Interviewer: A tryptophan in a loop marks this site on a DinB superfamily protein from Chitinophaga.

The target sequence is: MNKDPLQHLLPGTYPVYIDLTANIPLDIYFKQSIADLAQLETFRPLANKAYAADKWTVNDVILHMADTERIFQYRALVFARNDKIVLPAFDQEEYAGSAKANQRSFDSILQEFLLVKQNTQSLFSTFDDEALLRSSKFSKYVLPVLAIGYTIVGHQQHHLNILEARYKPLL

The starting minibinder, 69 residues long, is: MTKEQVERLLEFFKKRGYEYAYDTLKRAYDAGDEDALEFWKDDIKAMYRAKKSFPDDFWEELYRYVFEN

Backbone model:
């Protein structure tokens, strides 16, 4: 299934991340997003570096992507199982502050993120078209499982773009 | 969000090619959906917190363009 069914979306950050995705079938896109992790190896020398004071280090960015993807996986699972629970937002500042990414090696964080992305691919591979089109409320708005899938890909692309634009020049 | 803030956010998305976000925001605004506009405001502010150690450049630029102009 591709992006074509995504006609009406909840407001906020989801449409921003979805805008960073091409109209590629989602199962193919997860394979591509896993392969794109090879780009992170370029940033290994910057593991504990930021492009400016008070900005995230590369380790912070990678672990943020992993944490955020775990949360999106949970939302996708809940909605695909027809659970009617209203899911809370999460505070990415509090998560990044608590994660202590700079006490960890680059390899440890990258290996965790790879495992998380493989788990995303495995989870979504079990969803048929009916499950992908299921929605549940997030706050007061409808969010289909398919939209969460593209948001995962788009959120990764968002941070890869930042790494390229702001961190790569430090190499 | 005020009318001016919505117009700045629409401009921000249009200039950067965020067509889906642009269309979603414009539909909410044209329909008078104040709850959607409040969702946009709250979500953007969550990405831009007073402690700026964690926000990325994109969300910082967006917040400043929309709420500090």
């Amino acid at each position: 299934m591709n992006k074509d069914p995504l006609q009406h979306l909840l407001p906020g950050t989801y449409p921003v991340y979805i805008d960073l995705t091409a109209n590629i079938p989602l199962d193919i896109y997860f394979k591509q997003s896993i392969a794109d992790l090879a780009q992170l190896e370029t940033f290994r020398p910057l593991a504990n570096k930021a492009y400016a004071a008070d900005k995230w280090t590369v380790n912070d960015v990678i672990l943020h992507m992993a944490d955020t993807e775990r949360i999106f996986q949970y939302r996708a699972l809940v909605f695909a199982r027809n659970d009617k629970i209203v899911l809370p937002a999460f505070d990415q500042e509090e998560y990044a502050g608590s994660a202590k990414a700079n006490q960890r090696s680059f390899d440890s964080i990258l290996q965790e993120f790879l495992l998380v992305k493989q788990n995303t691919q495995s989870l979504f591979s079990t969803f048929d078209d009916e499950a992908l089109l299921r929605s549940s409320k997030f706050s007061k708005y409808v969010l289909p499982v398919l939209a969460i899938g593209y948001t995962i890909v788009g959120h990764q692309q968002h941070h890869l773009n930042i790494l390229e634009a702001r961190y790569k020049p430090l190499l | 969000m005020t009318k001016e803030q919505v117009e700045r956010l629409l401009e921000f998305f249009k200039k950067r090619g965020y067509e889906y976000a642009y269309d979603t925001l414009k539909r909410a605004y044209d329909a008078g959906d104040e709850d959607a506009l409040e969702f946009w405001k709250d979500d953007i502010k969550a990405m831009y917190r007073a402690k700026k150690s964690f926000p990325d450049d994109f969300w910082e630029e967006l917040y400043r363009y929309v709420f500090e102009n």

What are the judgments of binding based on?

Designer: The structures are predicted and every outcome is computed from their interfaces, so nothing is measured. Each step mutates the working design, the best so far, and is compared with it.

Interviewer: Would D35→S/D43→E/F58→L be a step backward for this binder?

Designer: Yes, predicted binding worsens greatly. Originally, D35 forms a salt bridge with target K140, D43 hydrogen-bonds to target T13, and F58 rests against target V16 and H158. The variant cannot be placed reliably, so the damage cannot be traced to any one mutation.

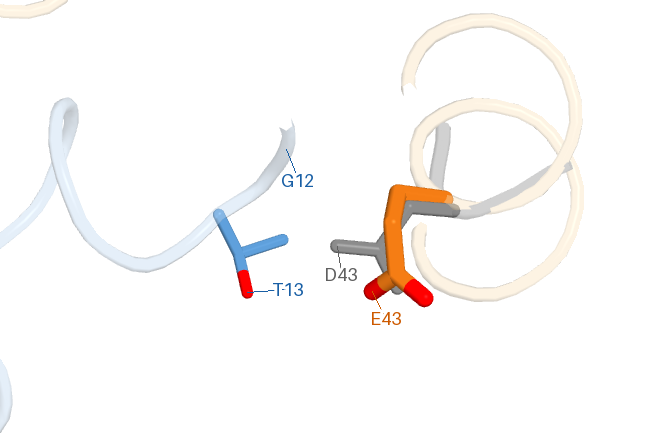
D43→E overlaid on the earlier pose near target G12 and T13, with the old side chain gray, the new one orange and target residues blue. Only one of the repeated predictions is pictured each time, with dashes for its possible hydrogen bonds; the discussion ignores those that don't recur across predictions.

Interviewer: In what direction, if any, would A36→S/E60→D move binding?

Designer: Downward, in the prediction. A36 lies against target Y141 and hydrogen-bonds to it through the backbone, whereas serine hardly reaches it. Position 60 loses its salt bridge to target K55, probably because aspartate is shorter than glutamate.

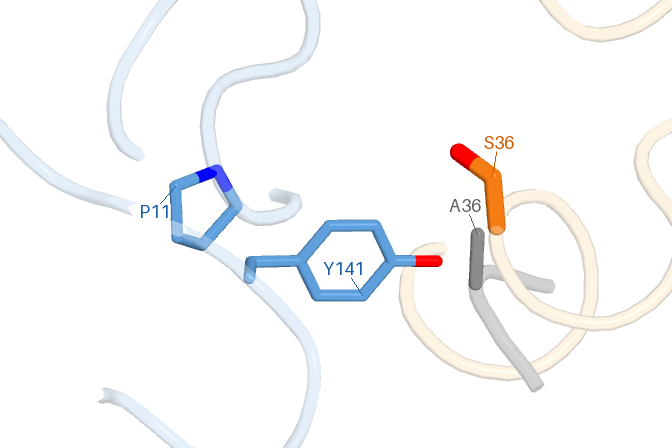
A36→S beside target P11 and Y141.

Interviewer: Would A21→K/K51→P be worth keeping?

Designer: No, predicted binding declines sharply, and no dependable pose emerges. A21 nestles against target P15 and V16, where lysine may not fit. K51 only grazes target E93, although proline could also distort that binder loop.

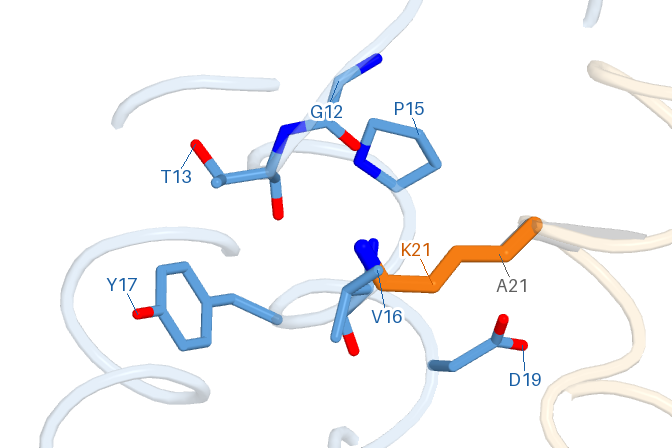
A21→K overlaid on the earlier pose near target P15, V16 and D19.

Interviewer: Is R49→L/E60→K tolerated without loss of affinity?

Designer: No, predicted affinity drops. Leucine gives up the salt bridge from R49 to target D91. At position 60, attraction to target K55 turns into a close meeting of positive charges, which is likely unfavorable.

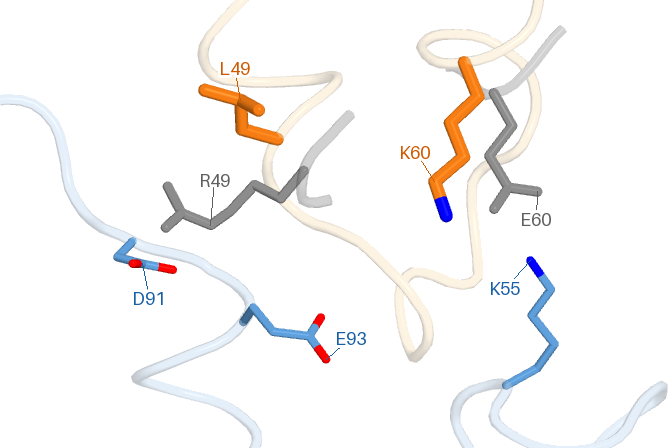
E60→K and R49→L with target K55, D91 and E93.

Interviewer: Is A21→R/R49→Y/S53→V an improvement or a regression?

Designer: A large predicted regression, with no trustworthy pose. Arginine may crowd the spot against target P15 and V16, and tyrosine removes the charge that pairs with target D91. S53 bonds to target W56 through its own backbone, so valine's effect is harder to infer.

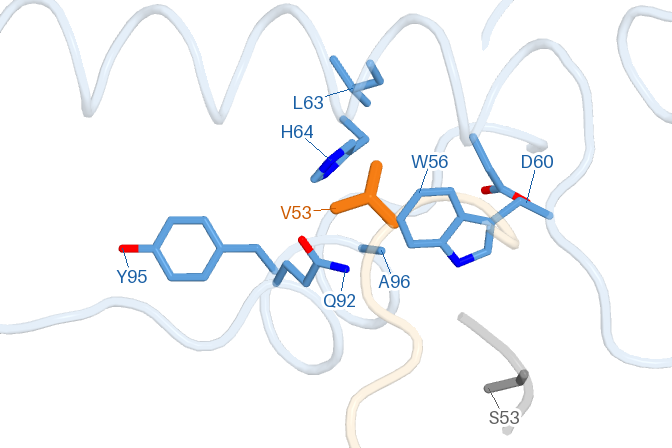
S53→V overlaid on the earlier pose near target W56, H64 and Q92.

Interviewer: Would Y20→Q/T24→A/R49→H set the binder back?

Designer: Yes, modelled binding worsens. Y20, in the second helix, covers target L6, L9, P15 and I18. Of these, glutamine keeps only L9, suggesting that the patch prefers a hydrophobic partner. Position 24 makes little contact either way, and histidine loses the bridge to target D91.

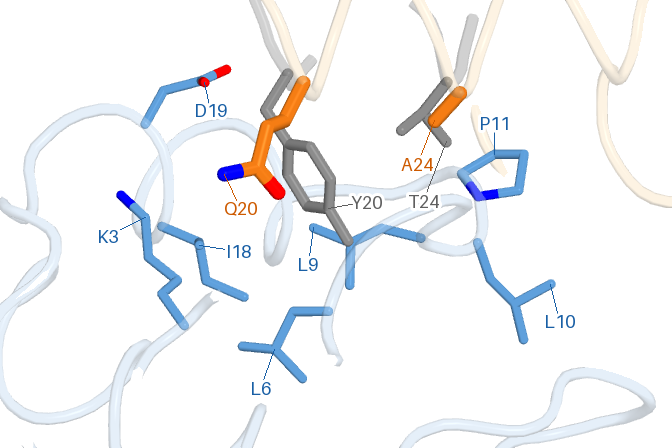
Y20→Q and T24→A near target L6, L9, I18 and D19.

Interviewer: Which way, if any, would Y20→L/M47→E/A50→F move binding?

Designer: Upward, by prediction, and this becomes the working design. Leucine loses tyrosine's hydrogen bond to the backbone of target L6 but fits against target L10, P15 and I18. Position 47, in the third helix, trades contact with target T13 for a hydrogen bond to target Y17. Neither alanine nor phenylalanine has a steady partner at loop position 50 here. No single mutation can take the credit.

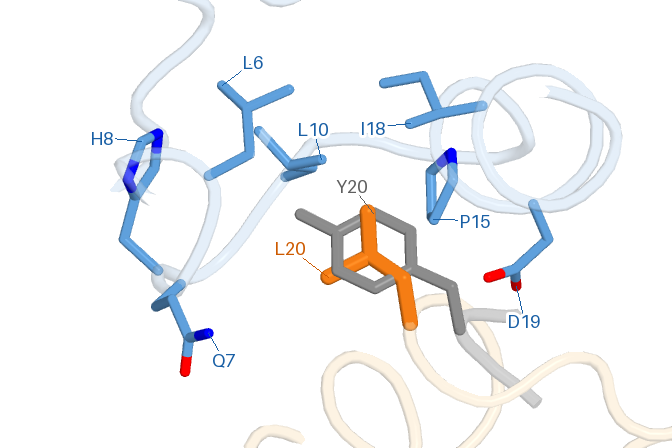
Y20→L among target L10, P15 and I18.

Interviewer: If Y18→G/L20→A were adopted, would it be worth keeping?

Designer: No, computed binding falls steeply. Y18 reaches from a loop onto target V16, D19 and L20, while glycine merely brushes that aspartate. Alanine at binder position 20 keeps target P15 but loses L10 and I18. Both mutations probably leave hydrophobic surface uncovered.

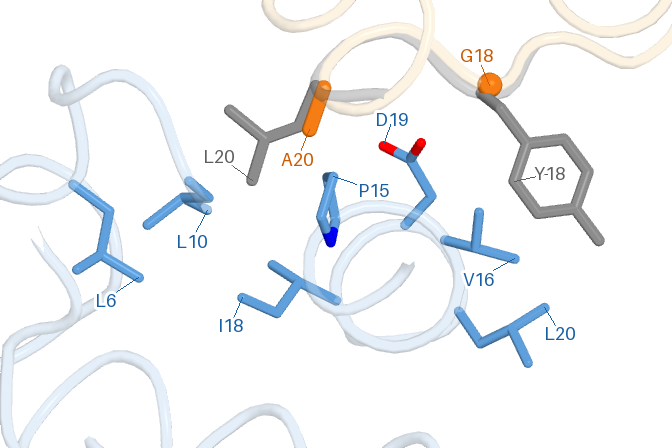
L20→A and Y18→G near target P15, V16, I18 and L20.

Interviewer: Is T24→N/F54→K tolerated?

Designer: Yes, and predicted affinity even improves, so both carry forward. N24 stays against target L9 and P15 and adds a hydrogen bond to the backbone of target L10, a job that suits an amide. Position 54 exchanges packing against target W56 for bonds from its backbone to target D54 and K55. Either mutation could supply the gain.

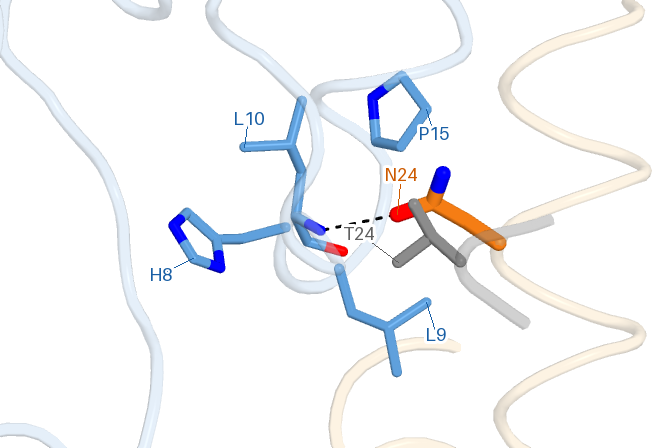
T24→N with target L9, L10 and P15.

Interviewer: Does A21→V/A28→N/D43→E improve on the working design, or regress?

Designer: It regresses badly in the prediction. Valine keeps alanine's contacts, and N28 gains hydrogen bonds to target K140 and Y141. E43, however, loses aspartate's bonds to the side chain and backbone of target T13. Its extra carbon may put the same charge in a less useful place.

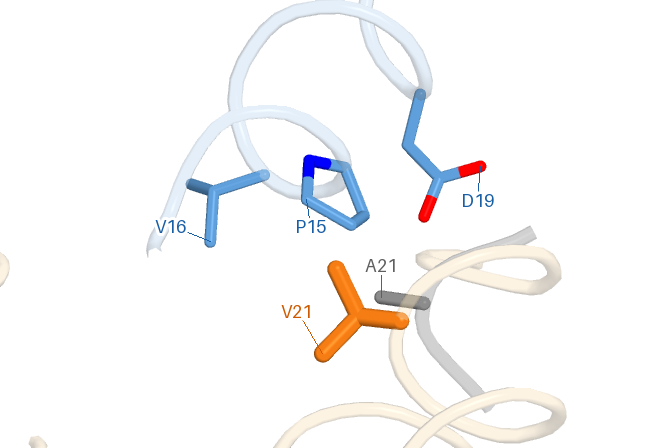
A21→V beside target P15, V16 and D19.

Interviewer: Would F13→L/K54→R/D56→P be a step backward?

Designer: Yes, predicted binding is far weaker. In the first helix, leucine scarcely reaches target V16, where F13 rests. R54 loses the backbone bonds to target D54 and K55, and P56 swaps a hydrogen bond to target H158 for a backbone bond to target R166. The binder loop may be rearranging.

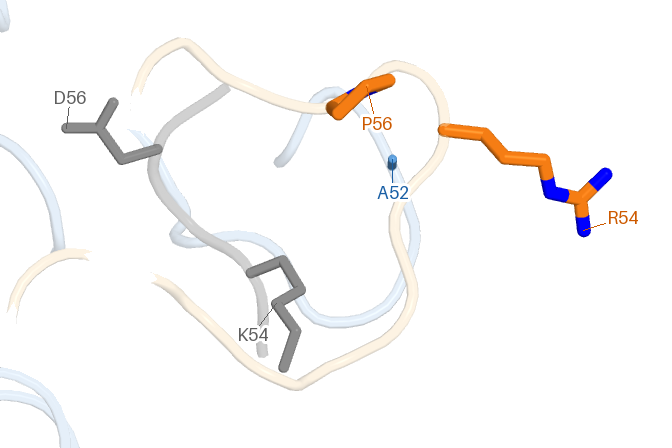
D56→P and K54→R near target A52, with the old binder overlaid on the new pose.

Interviewer: Where would A21→W/D43→Q take binding?

Designer: Far downward, by prediction, and the binder has no reliable placement. Tryptophan is probably too bulky beside target P15 and V16, while glutamine changes both the reach and the charge of the residue holding target T13.

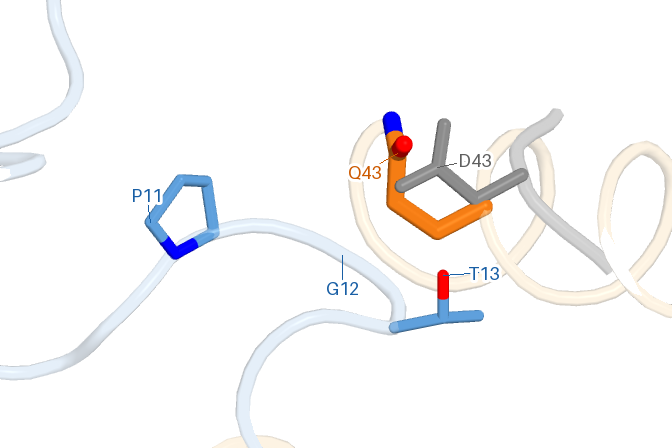
D43→Q overlaid on the earlier pose near target P11, G12 and T13.

Interviewer: Would E19→Q/F50→T/P55→V be worth adopting?

Designer: No, expected binding declines. Position 19 keeps its backbone bond to target D19. In the current working design, F50 lies against target W56, Q92 and E93, and P55 also leans on that tryptophan. Neither replacement maintains this packing, which may explain the decline.

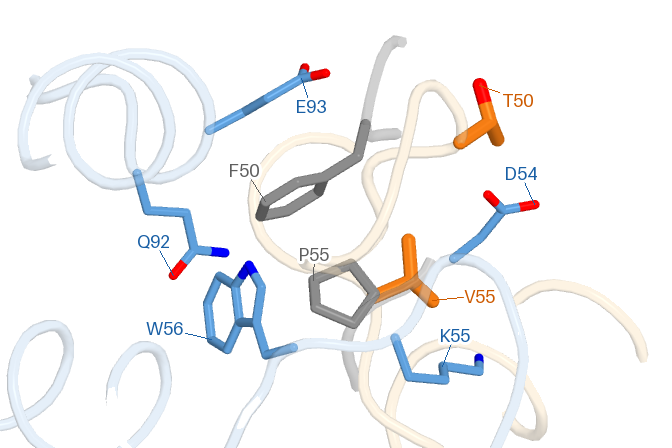
P55→V and F50→T near target K55, W56, Q92 and E93.

Interviewer: Can the binder take F39→W/F50→K without losing affinity?

Designer: No, modelled affinity is lower. W39 still covers target P11 and G12 but exchanges target Y141 for F138. Lysine at position 50 finds no lasting contact, so the packing around target W56 again suffers.

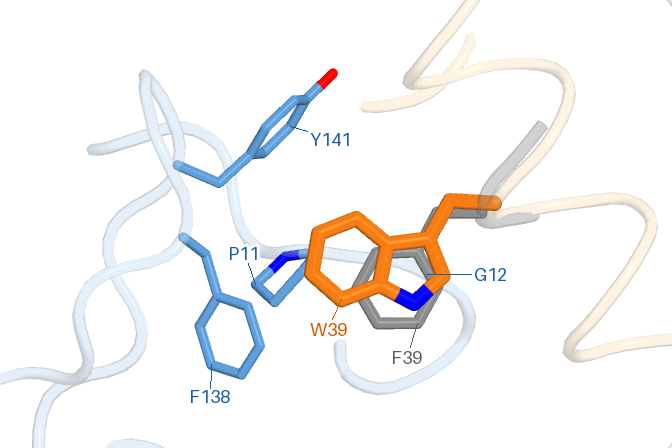
F39→W with target P11, G12, F138 and Y141.

Interviewer: Is W40→P/F50→R an improvement or a regression?

Designer: A severe predicted regression. W40 spans target G12, T13 and V16, whereas proline meets only target P11 and may disturb the third helix. R50 just skims target Q92 and E93, and binder E47 loses its bond to target Y17.

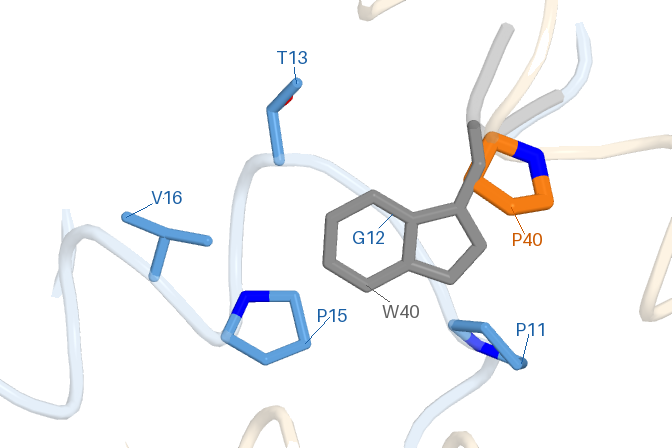
W40→P near target P11, G12, T13 and V16.

Interviewer: Would D35→E/D43→E/K51→Y be a setback?

Designer: Yes, computed binding worsens greatly. E35 keeps the salt bridge to target K140, and Y51 trades a backbone bond to target E93 for contacts with target W56, H64 and H159. E43 again lacks the hydrogen bonds to target T13, making it a plausible cause.

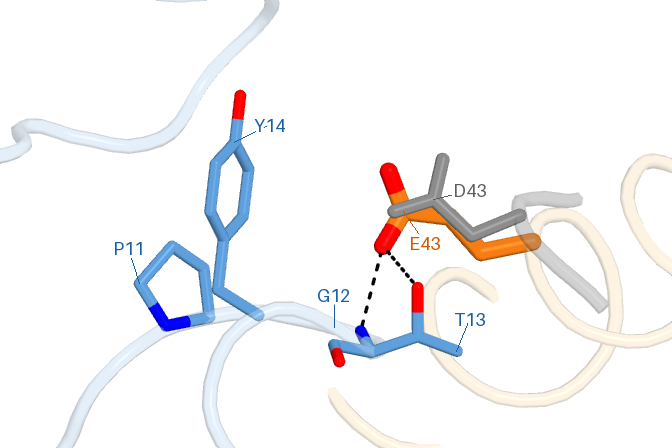
D43→E beside target G12 and T13.

Interviewer: In what direction, if any, would E19→L/F39→M/K54→L move binding?

Designer: Predicted binding stays about where it is, and the working design is unchanged. L19 preserves the backbone bond to target D19, and M39 touches target P11, G12 and Y141 just as phenylalanine does. L54 replaces backbone bonds with packing against target W56 and I162. Binder D43 loses its bond to the side chain of target T13 but keeps the one to its backbone. Gains and losses may cancel.

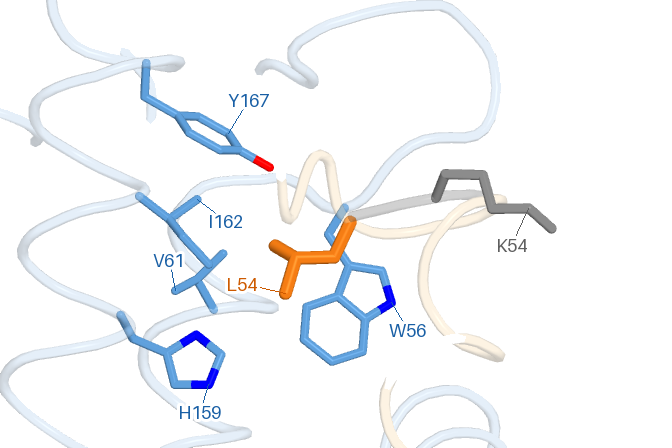
K54→L near target W56 and I162, with the old binder overlaid on the new pose.

Interviewer: Would E19→N/D35→N/A36→Q be worth keeping?

Designer: No, predicted binding declines sharply. N19 retains the backbone bond, and Q36 even adds hydrogen bonds to the backbone of target L10 and G12. Neutral N35, though, loses the salt bridge to target K140, and binder F50 comes off target W56. Those losses may outweigh the new bonds.

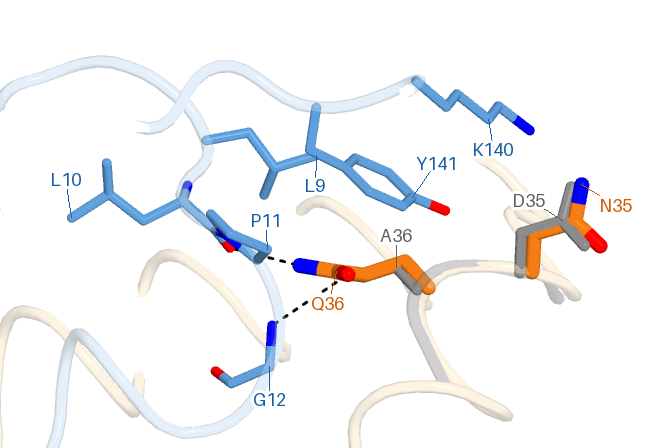
A36→Q and D35→N near target L10, G12, K140 and Y141.

Interviewer: Which design comes out best overall?

Designer: The one carrying Y20→L/T24→N/M47→E/A50→F/F54→K. It is predicted to bind far better than the starting design, with a confidently modelled interface.

Its sequence is: MTKEQVERLLEFFKKRGYELAYDNLKRAYDAGDEDALEFWKDDIKAEYRFKKSKPDDFWEELYRYVFEN

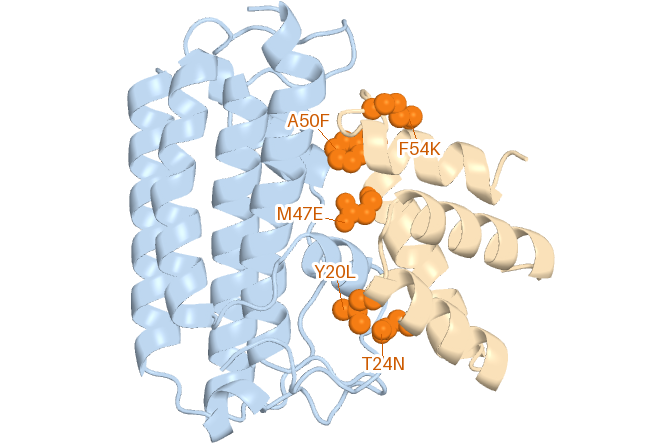
The whole final complex, with the target pale blue, the binder pale orange and side chains that differ from the start as orange spheres.

Interviewer: What does this target want from a binder?

Designer: Because the mutations come in groups, preferences at single positions are inferences. The predictions favor close coverage of the target stretch from L9 to L20, with aromatic side chains at binder positions 13, 18 and 40, leucine at 20, and a small alanine at 21. Phenylalanine or methionine appears to serve at 39, and alanine at 36 suits target Y141. Phenylalanine at 50 and proline at 55 cover target W56.

Around that packing, they favor polar groups of suitable reach: aspartate at 43 for target T13, asparagine at 24 for the backbone of target L10, glutamate at 47 for target Y17, and aspartate at 56 for target H158. An acid at 35 pairs with target K140, and acids at 57 and 60 pair with target K55. Positions 19 and 54 bond through their backbones and seem to allow some variety.

The predictions argue against enlarging position 21, lengthening 43, trimming the large hydrophobic side chains, placing proline at 40, or facing target K55 with a positive charge at 60. They favor preserving these established contacts, since new hydrogen bonds elsewhere often fail to make up for their loss.